Side-chain substitutions in a nanobody against a DUF1694 domain

This site on a DUF1694 domain-containing protein from Bacillaceae poses a mixed chemical problem. Its helices display hydrophobic side chains among polar and charged ones, while a neighbouring strand offers backbone hydrogen bonds. All structures and interface outcomes here are computational predictions, not measurements.

Target sequence: MARDVNEVLEHAIRGGLETKPAERRIFLTTIAERLHLALTINQVRSNVIYSEVERALKAKPNIQMFINGQLAYSDYNEYVKLAMINNIPYTVVSATTDTPFGLVIANQNMPVETNHPYIEDDIHKQDIERY

Starting nanobody: QVQLQESGGGLVQAGGSLRLSCAASGNIPSDSLMGWYRQAPGKEREFVAGILRDGSTLYADSVKGRFTISRDNAKNTVYLQMNSLKPEDTAVYYCAVYAPRPSDRYYYYPYWGQGTQVTVSS

Predicted complex (target, then binder):
């Protein structure tokens, strides 16, 4: 299937979506240029709390967090605690399987300097391959 | 729309106690998150305490062991019991509720109260 996120985006575009609608579907309503961090579904479900999330939530101003509604509250509640501590709004978007991503942290309206907003551990790689 | 009404602030001697209350009105979903923040003059608003959807609580390190957050869901009210108060606790205390908007039940944004002043004199 997909070997990396660029192939995930190519599949969305080949499905008839233009570039920005494809990004919004994959990145839980936001676009790639705004991403500070994106975690895959099973990265969020894991027992590991990714410290990179707190760093991204502190990249104020104008940070927001998106959560894939496919996840149960117990999967993401630790990240909601971090958003609350840092006074960051968040959205639980409608459940979707059209993306490998479960949690995204992004600037609300401006591009960011982040080049690689992913943590490419084994969980990430497996989720991308299985997508 | 959520409206928040805070009470319980005032002037207190160091070592004393205060209990803040925040009554929320309007439709408050059961999955709402409630908390307290504070802002001293010239400083950024900082997190104090929160109570999450599952009833678990969290506290800023500076208040652990001295402050207790609790919630009465029947009254839509959150409380902050503040014990062993110190002069550095002097601030305007704000109640916040993370609740979905009526127009977008998935968007959680903090609604703020007007604040209540707490002044701790030495």
């Amino acid at each position: 299937m997909a070997r990396d996120v660029n192939e995930v985006l190519e599949h969305a575009i080949r499905g008839g979506l233009e570039t920005k609608p494809a990004e919004r579907r994959i990145f839980l309503t936001t676009i790639a240029e705004r991403l500070h961090l994106a975690l895959t579904i099973n990265q969020v479900r894991s027992n590991v709390i990714y410290s990179e999330v707190e760093r991204a939530l502190k990249a104020k101003p104008n940070i927001q967090m998106f959560i894939n509604g496919q996840l149960a509250y117990s999967d993401y509640n630790e990240y909601v605690k971090l958003a609350m501590i840092n006074n960051i709004p968040y959205t639980v978007v409608s459940a979707t399987t059209d993306t490998p991503f479960g949690l995204v942290i992004a600037n609300q309206n401006m591009p960011v300097e982040t080049n690689h907003p992913y943590i490419e551990d084994d969980i990430h790689k497996q989720d991308i391959e299985r997508y | 729309q959520v409206q928040l009404q805070e009470s319980g602030g005032g002037l207190v001697q160091a070592g004393g106690s205060l209990r803040l209350s925040c009554a929320a009105s309007g439709n408050i979903p059961s999955d709402s998150l409630m908390g307290w923040y504070r802002q001293a003059p010239g400083k950024e608003r900082e997190f104090v305490a929160g109570i999450l959807r599952d009833g678990s609580t969290l506290y800023a390190d500076s208040v652990k062991g001295r402050f207790t957050i609790s919630r009465d869901n029947a009254k839509n009210t959150v409380y902050l019991q503040m014990n062993s108060l110190k002069p550095e606790d002097t601030a305007v205390y704000y109640c916040a509720v993370y609740a979905p908007r009526p127009s977008d039940r998935y968007y959680y944004y903090p609604y703020w109260g007007q604040g209540t002043q707490v002044t701790v004199s030495s």

Numbering is sequential along each chain rather than by an antibody convention. Every substitution is in the nanobody, and each variant is built from and compared with the running best, initially the starting design.

Variant 1. L58F replaces a CDR2 leucine resting against K81 and I85 of a target helix. Predicted affinity rises, and the substitution is carried forward. F58 keeps both contacts and adds target M84, suggesting that the broader ring covers this largely nonpolar patch more fully.

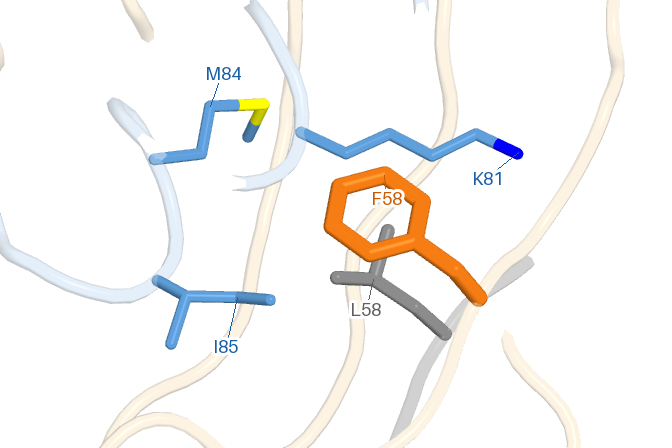
L58F beside target K81, M84 and I85, with the old side chain gray, the new one orange and target residues blue. The close-ups each come from a single predicted structure, whose polar contacts are dashed; a bond that most other predictions lack is treated as absent in the text.

Variant 2. G35L enlarges a CDR1 glycine that grazes target M84, and Y107P replaces a CDR3 tyrosine lying against target P89. The variant is far inferior by the score and is discarded. No reliable binding arrangement emerges. Leucine may crowd the interface, or proline may distort the CDR3 backbone.

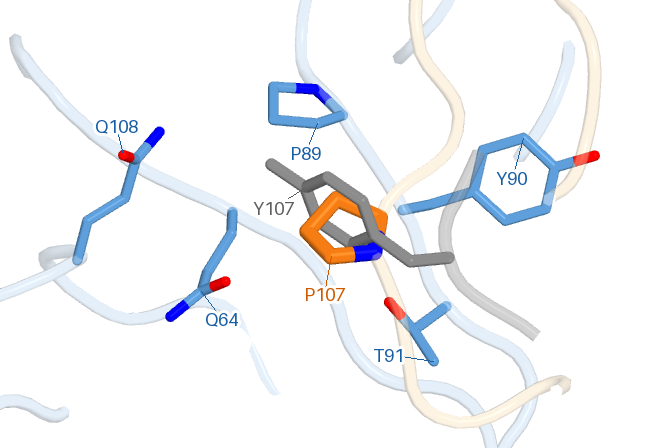
Y107P near target P89, Y90 and T91.

Variant 3. F58D puts a carboxylate in place of the ring covering target K81, M84 and I85, while Y107L changes the tyrosine against target P89. Predicted affinity falls steeply, and neither is kept. The complex cannot be modelled with confidence. Aspartate plausibly suits methionine and isoleucine poorly despite the nearby lysine, although its effect is not isolated.

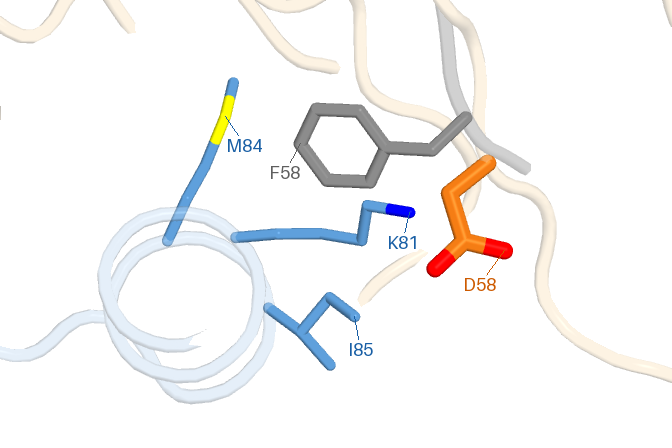
F58D with target K81, M84 and I85.

Variant 4. Y108G and Y109T remove adjacent CDR3 rings. Y108 packs against target Y90 and shares a backbone hydrogen bond with it, while Y109 contacts target P89. The score is essentially unchanged, and the running best stands. G108 retains the bond, but T109 only brushes P89. Nanobody Y107 also leaves P89, and Y98 loses its bond to the target I88 backbone, while R53 gains a backbone hydrogen bond to target Y73. Backbone pairing may matter more here than either ring.

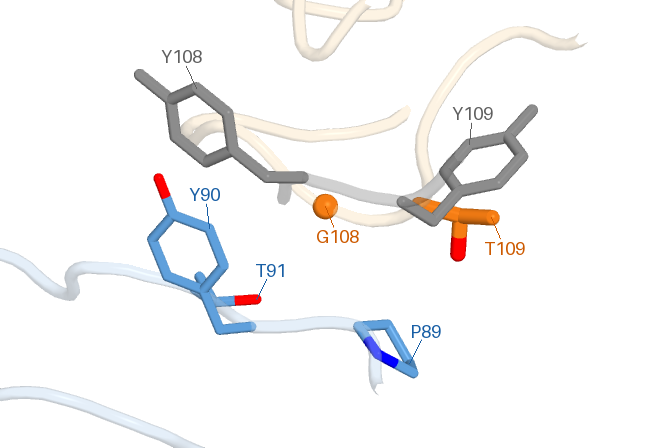
Y108G and Y109T alongside target P89, Y90 and T91.

Variant 5. F58Y adds a hydroxyl to the ring on target K81, M84 and I85, and Y108V shortens the residue paired with target Y90. The result is inferior by the score and is set aside. Both positions keep their contacts and nanobody L33 reaches target V80, but Y106 loses its backbone bond to target V92. Weakened strand pairing is a possible cause.

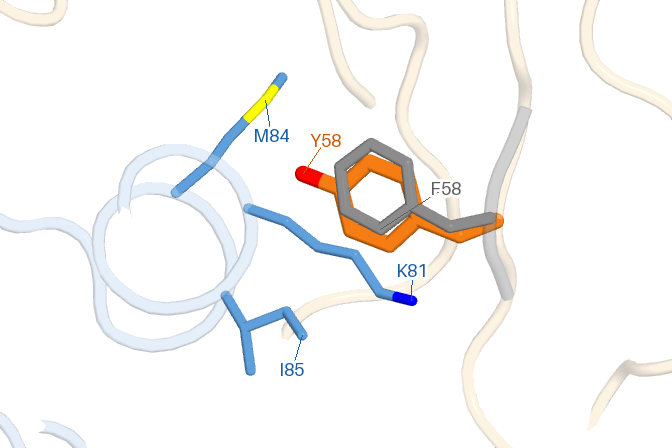
F58Y against target K81, M84 and I85.

Variant 6. L33V trims a CDR1 leucine touching target M84 and Y90, and Y109R replaces a tyrosine against target P89. Predicted affinity holds roughly level, and neither is adopted. V33 keeps only M84, and R109 scarcely meets P89. New packing may compensate: framework Y37 and F47 settle against target M84, and nanobody Y108 against target V92.

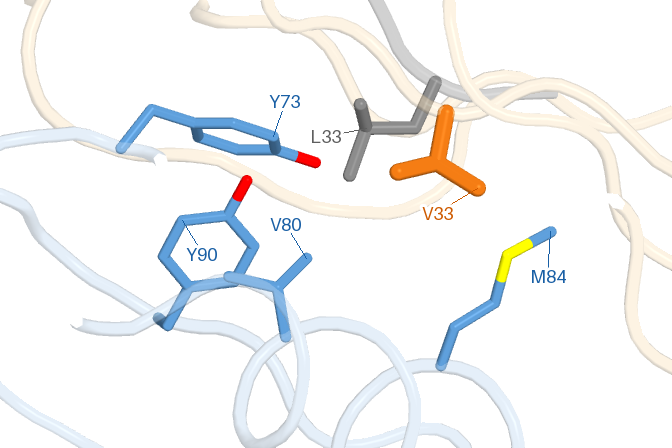
L33V near target V80, M84 and Y90.

Variant 7. L52W enlarges a CDR2 leucine contacting target Y73 and K81, while Y108I replaces the tyrosine bonded to and packed against target Y90. A large fall in predicted affinity leaves the running best in place. The nanobody has no dependable modelled position. Tryptophan may be too bulky beside the helix, though isoleucine could also contribute.

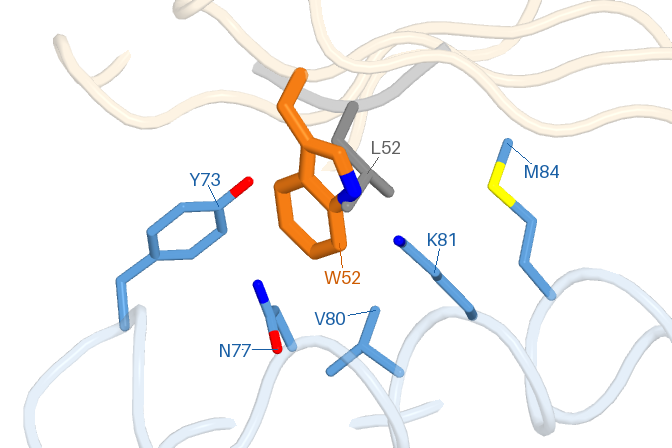
L52W among target Y73, N77, V80 and K81.

Variant 8. L33P changes the leucine on target M84 and Y90. Y98F removes the hydroxyl from a CDR3 tyrosine that hydrogen-bonds to the target backbone at A83 and I88 and packs against M84, I88 and Y90. This pair is superior by the score and becomes the running best. P33 retains M84, and F98 retains M84 and Y90 without the hydrogen bonds. Those bonds may scarcely repay the cost of burying a hydroxyl, or proline may steady CDR1.

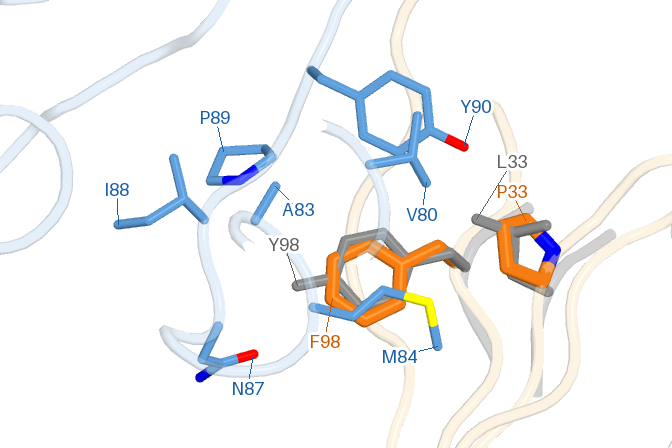
Y98F and L33P with target A83, M84, I88 and Y90.

Variant 9. S56L replaces a CDR2 serine skimming target K81, and F58L restores leucine where the ring covers target K81, M84 and I85. Predicted affinity falls, so both are dropped. L56 packs against K81 and nanobody L52 reaches M84, but position 58 loses M84. As in variant 1, the ring appears to fit this patch better.

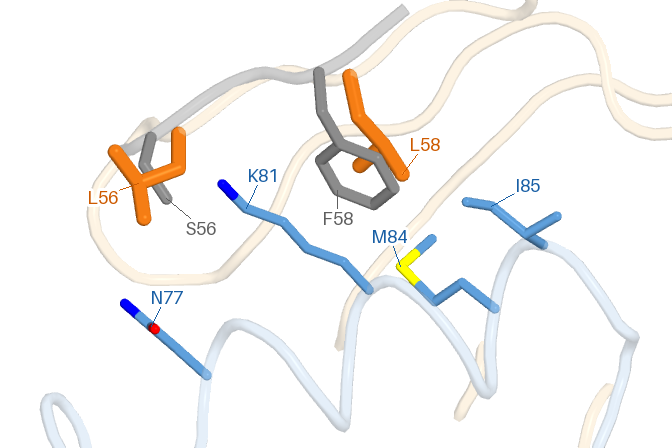
F58L and S56L beside target K81, M84 and I85.

Variant 10. Y106G strips the side chain from a CDR3 residue whose backbone bonds to target V92, and Y107L replaces the tyrosine on target P89. The variant is superior by the score, and both are retained. G106 preserves the bond, while L107 contacts target Q64 as well as P89. Glycine may ease strand pairing, or leucine may fit more closely. Leucine's acceptance here points to F58D as the likelier liability in variant 3.

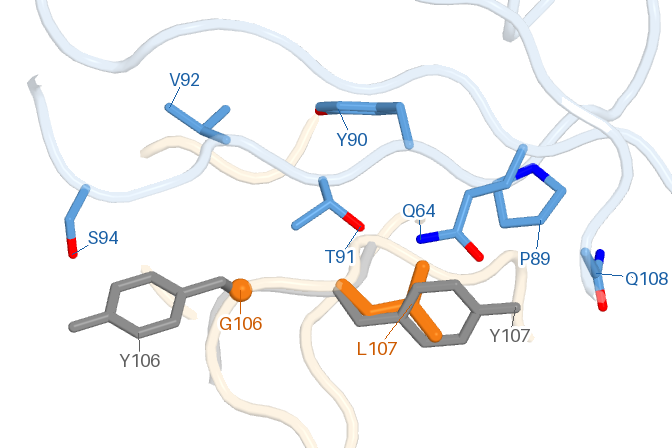
Y107L and Y106G near target Q64, P89 and V92.

Variant 11. F98L replaces the ring against target M84 and Y90, and G106S alters the glycine bonded to target V92. Predicted affinity falls, and the running best is unchanged. L98 keeps both partners and nanobody L52 gains target Y73, but S106 loses the bond and only grazes the target strand. Looser pairing or leucine's smaller surface could be responsible.

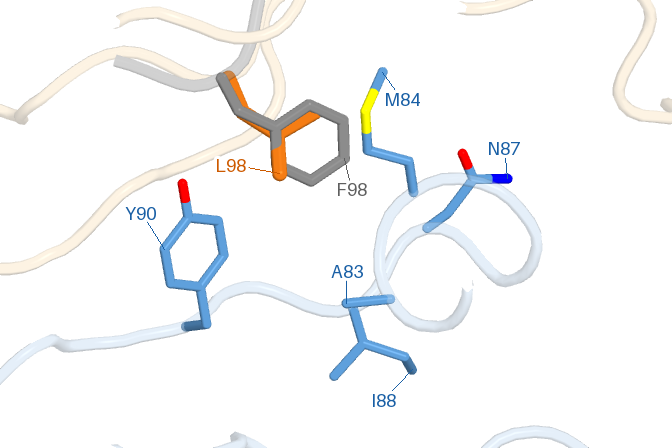
F98L next to target M84, I88 and Y90.

Variant 12. G106A adds a methyl group to the residue bonded to target V92, and L107I reshapes the side chain touching target Q64 and P89. The two designs are comparable by the score, so the running best stays. A106 instead forms a backbone hydrogen bond to target T91, I107 packs against T91, and nanobody P110 leaves target P89. The loop seems to exchange its contacts for a similarly useful set.

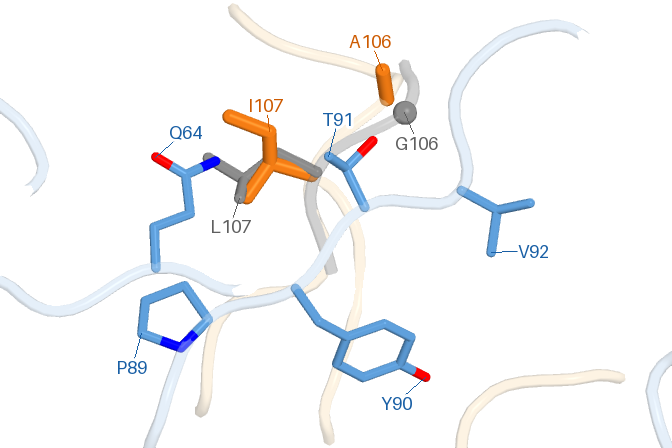
L107I and G106A with target Q64, P89, T91 and V92.

Variant 13. P29S in CDR1 and R101P in CDR3 change residues that have no persistent target contact. Predicted affinity rises, and both are carried forward. Neither new residue engages the target steadily, so contacts do not explain the gain. An effect on loop shape is possible.

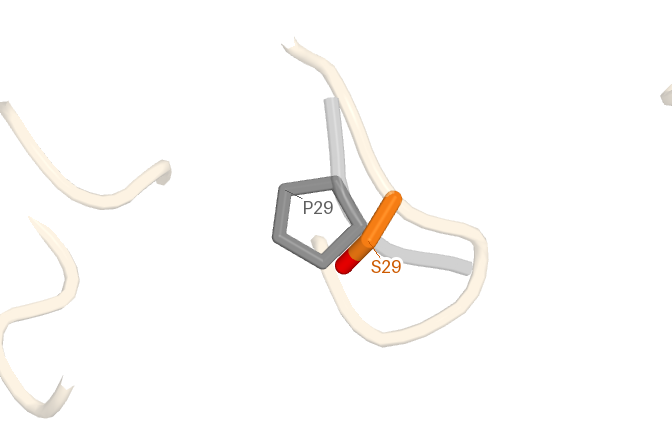
P29S, with no target residue near enough to be drawn.

Variant 14. Y108W enlarges the ring at the residue paired with target Y90, and P110V replaces a CDR3 proline against target P89. The variant is far inferior by the score and is not kept. Both positions retain their contacts, yet nanobody G106 loses its backbone bond to target V92. Added bulk or loss of proline's constraint may unsettle the loop.

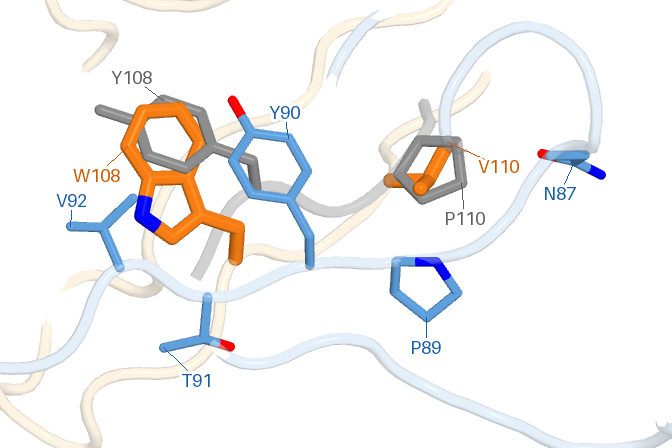
Y108W and P110V beside target P89, Y90 and V92.

Variant 15. L52S shortens the leucine against target K81, and L107F enlarges a leucine now only brushing target P89, Y90 and T91. Predicted affinity falls sharply, and both are discarded. The nanobody shifts on the target: S52 grazes target A12, F107 meets target I26, F27 and F101, and nanobody P110 leaves target P89. Lost helix packing or the new ring's preference for another patch may drive the move.

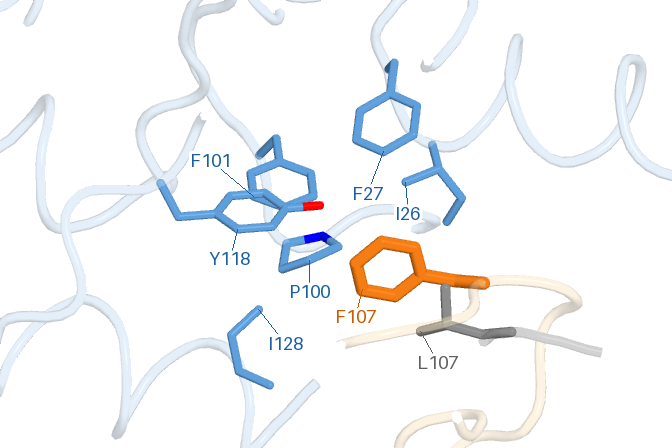
L107F near target I26, F27 and F101, with the old nanobody laid onto the new pose.

The overall best is variant 13, which carries P29S, L33P, L58F, Y98F, R101P, Y106G and Y107L. It is far superior to the start by the score, and its interface is predicted with confidence.

Final nanobody: QVQLQESGGGLVQAGGSLRLSCAASGNISSDSPMGWYRQAPGKEREFVAGILRDGSTFYADSVKGRFTISRDNAKNTVYLQMNSLKPEDTAVYYCAVFAPPPSDRGLYYPYWGQGTQVTVSS

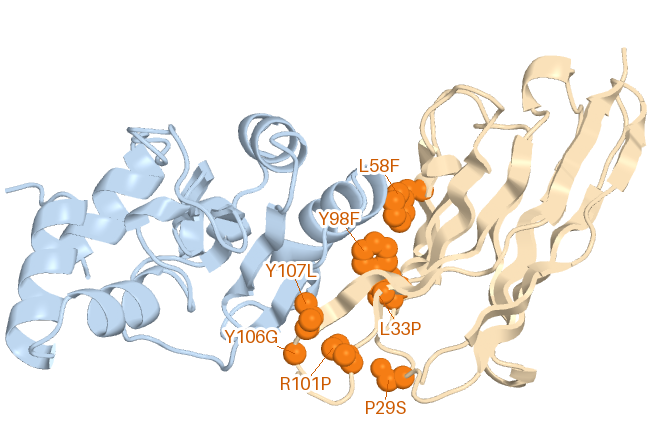
The final complex, with the target pale blue, the nanobody pale orange and side chains that differ from the start as orange spheres.

On the helical part of this target, the predictions favor nonpolar cover. Phenylalanine suits nanobody position 58, over target K81, M84 and I85, and position 98, against target M84 and Y90. Compact P33 also meets M84, and medium-sized L52 rests on K81. Nanobody R53 contacts target Y73, while framework Y37 bonds to the target M84 backbone, and F47 and W112 pack against target I85 and N87, respectively.

Along the strand, the predictions favor backbone pairing of nanobody 106 with target V92 and of 108 with target Y90. Glycine suffices at 106 and an aliphatic residue at 107, while P110 rests on target P89. Tyrosine remains at 108, although its ring appears dispensable in one variant. They disfavor aspartate at 58, much larger or smaller residues at 52, and changes that loosen the strand pairing, with the caution that each of these comes from paired substitutions.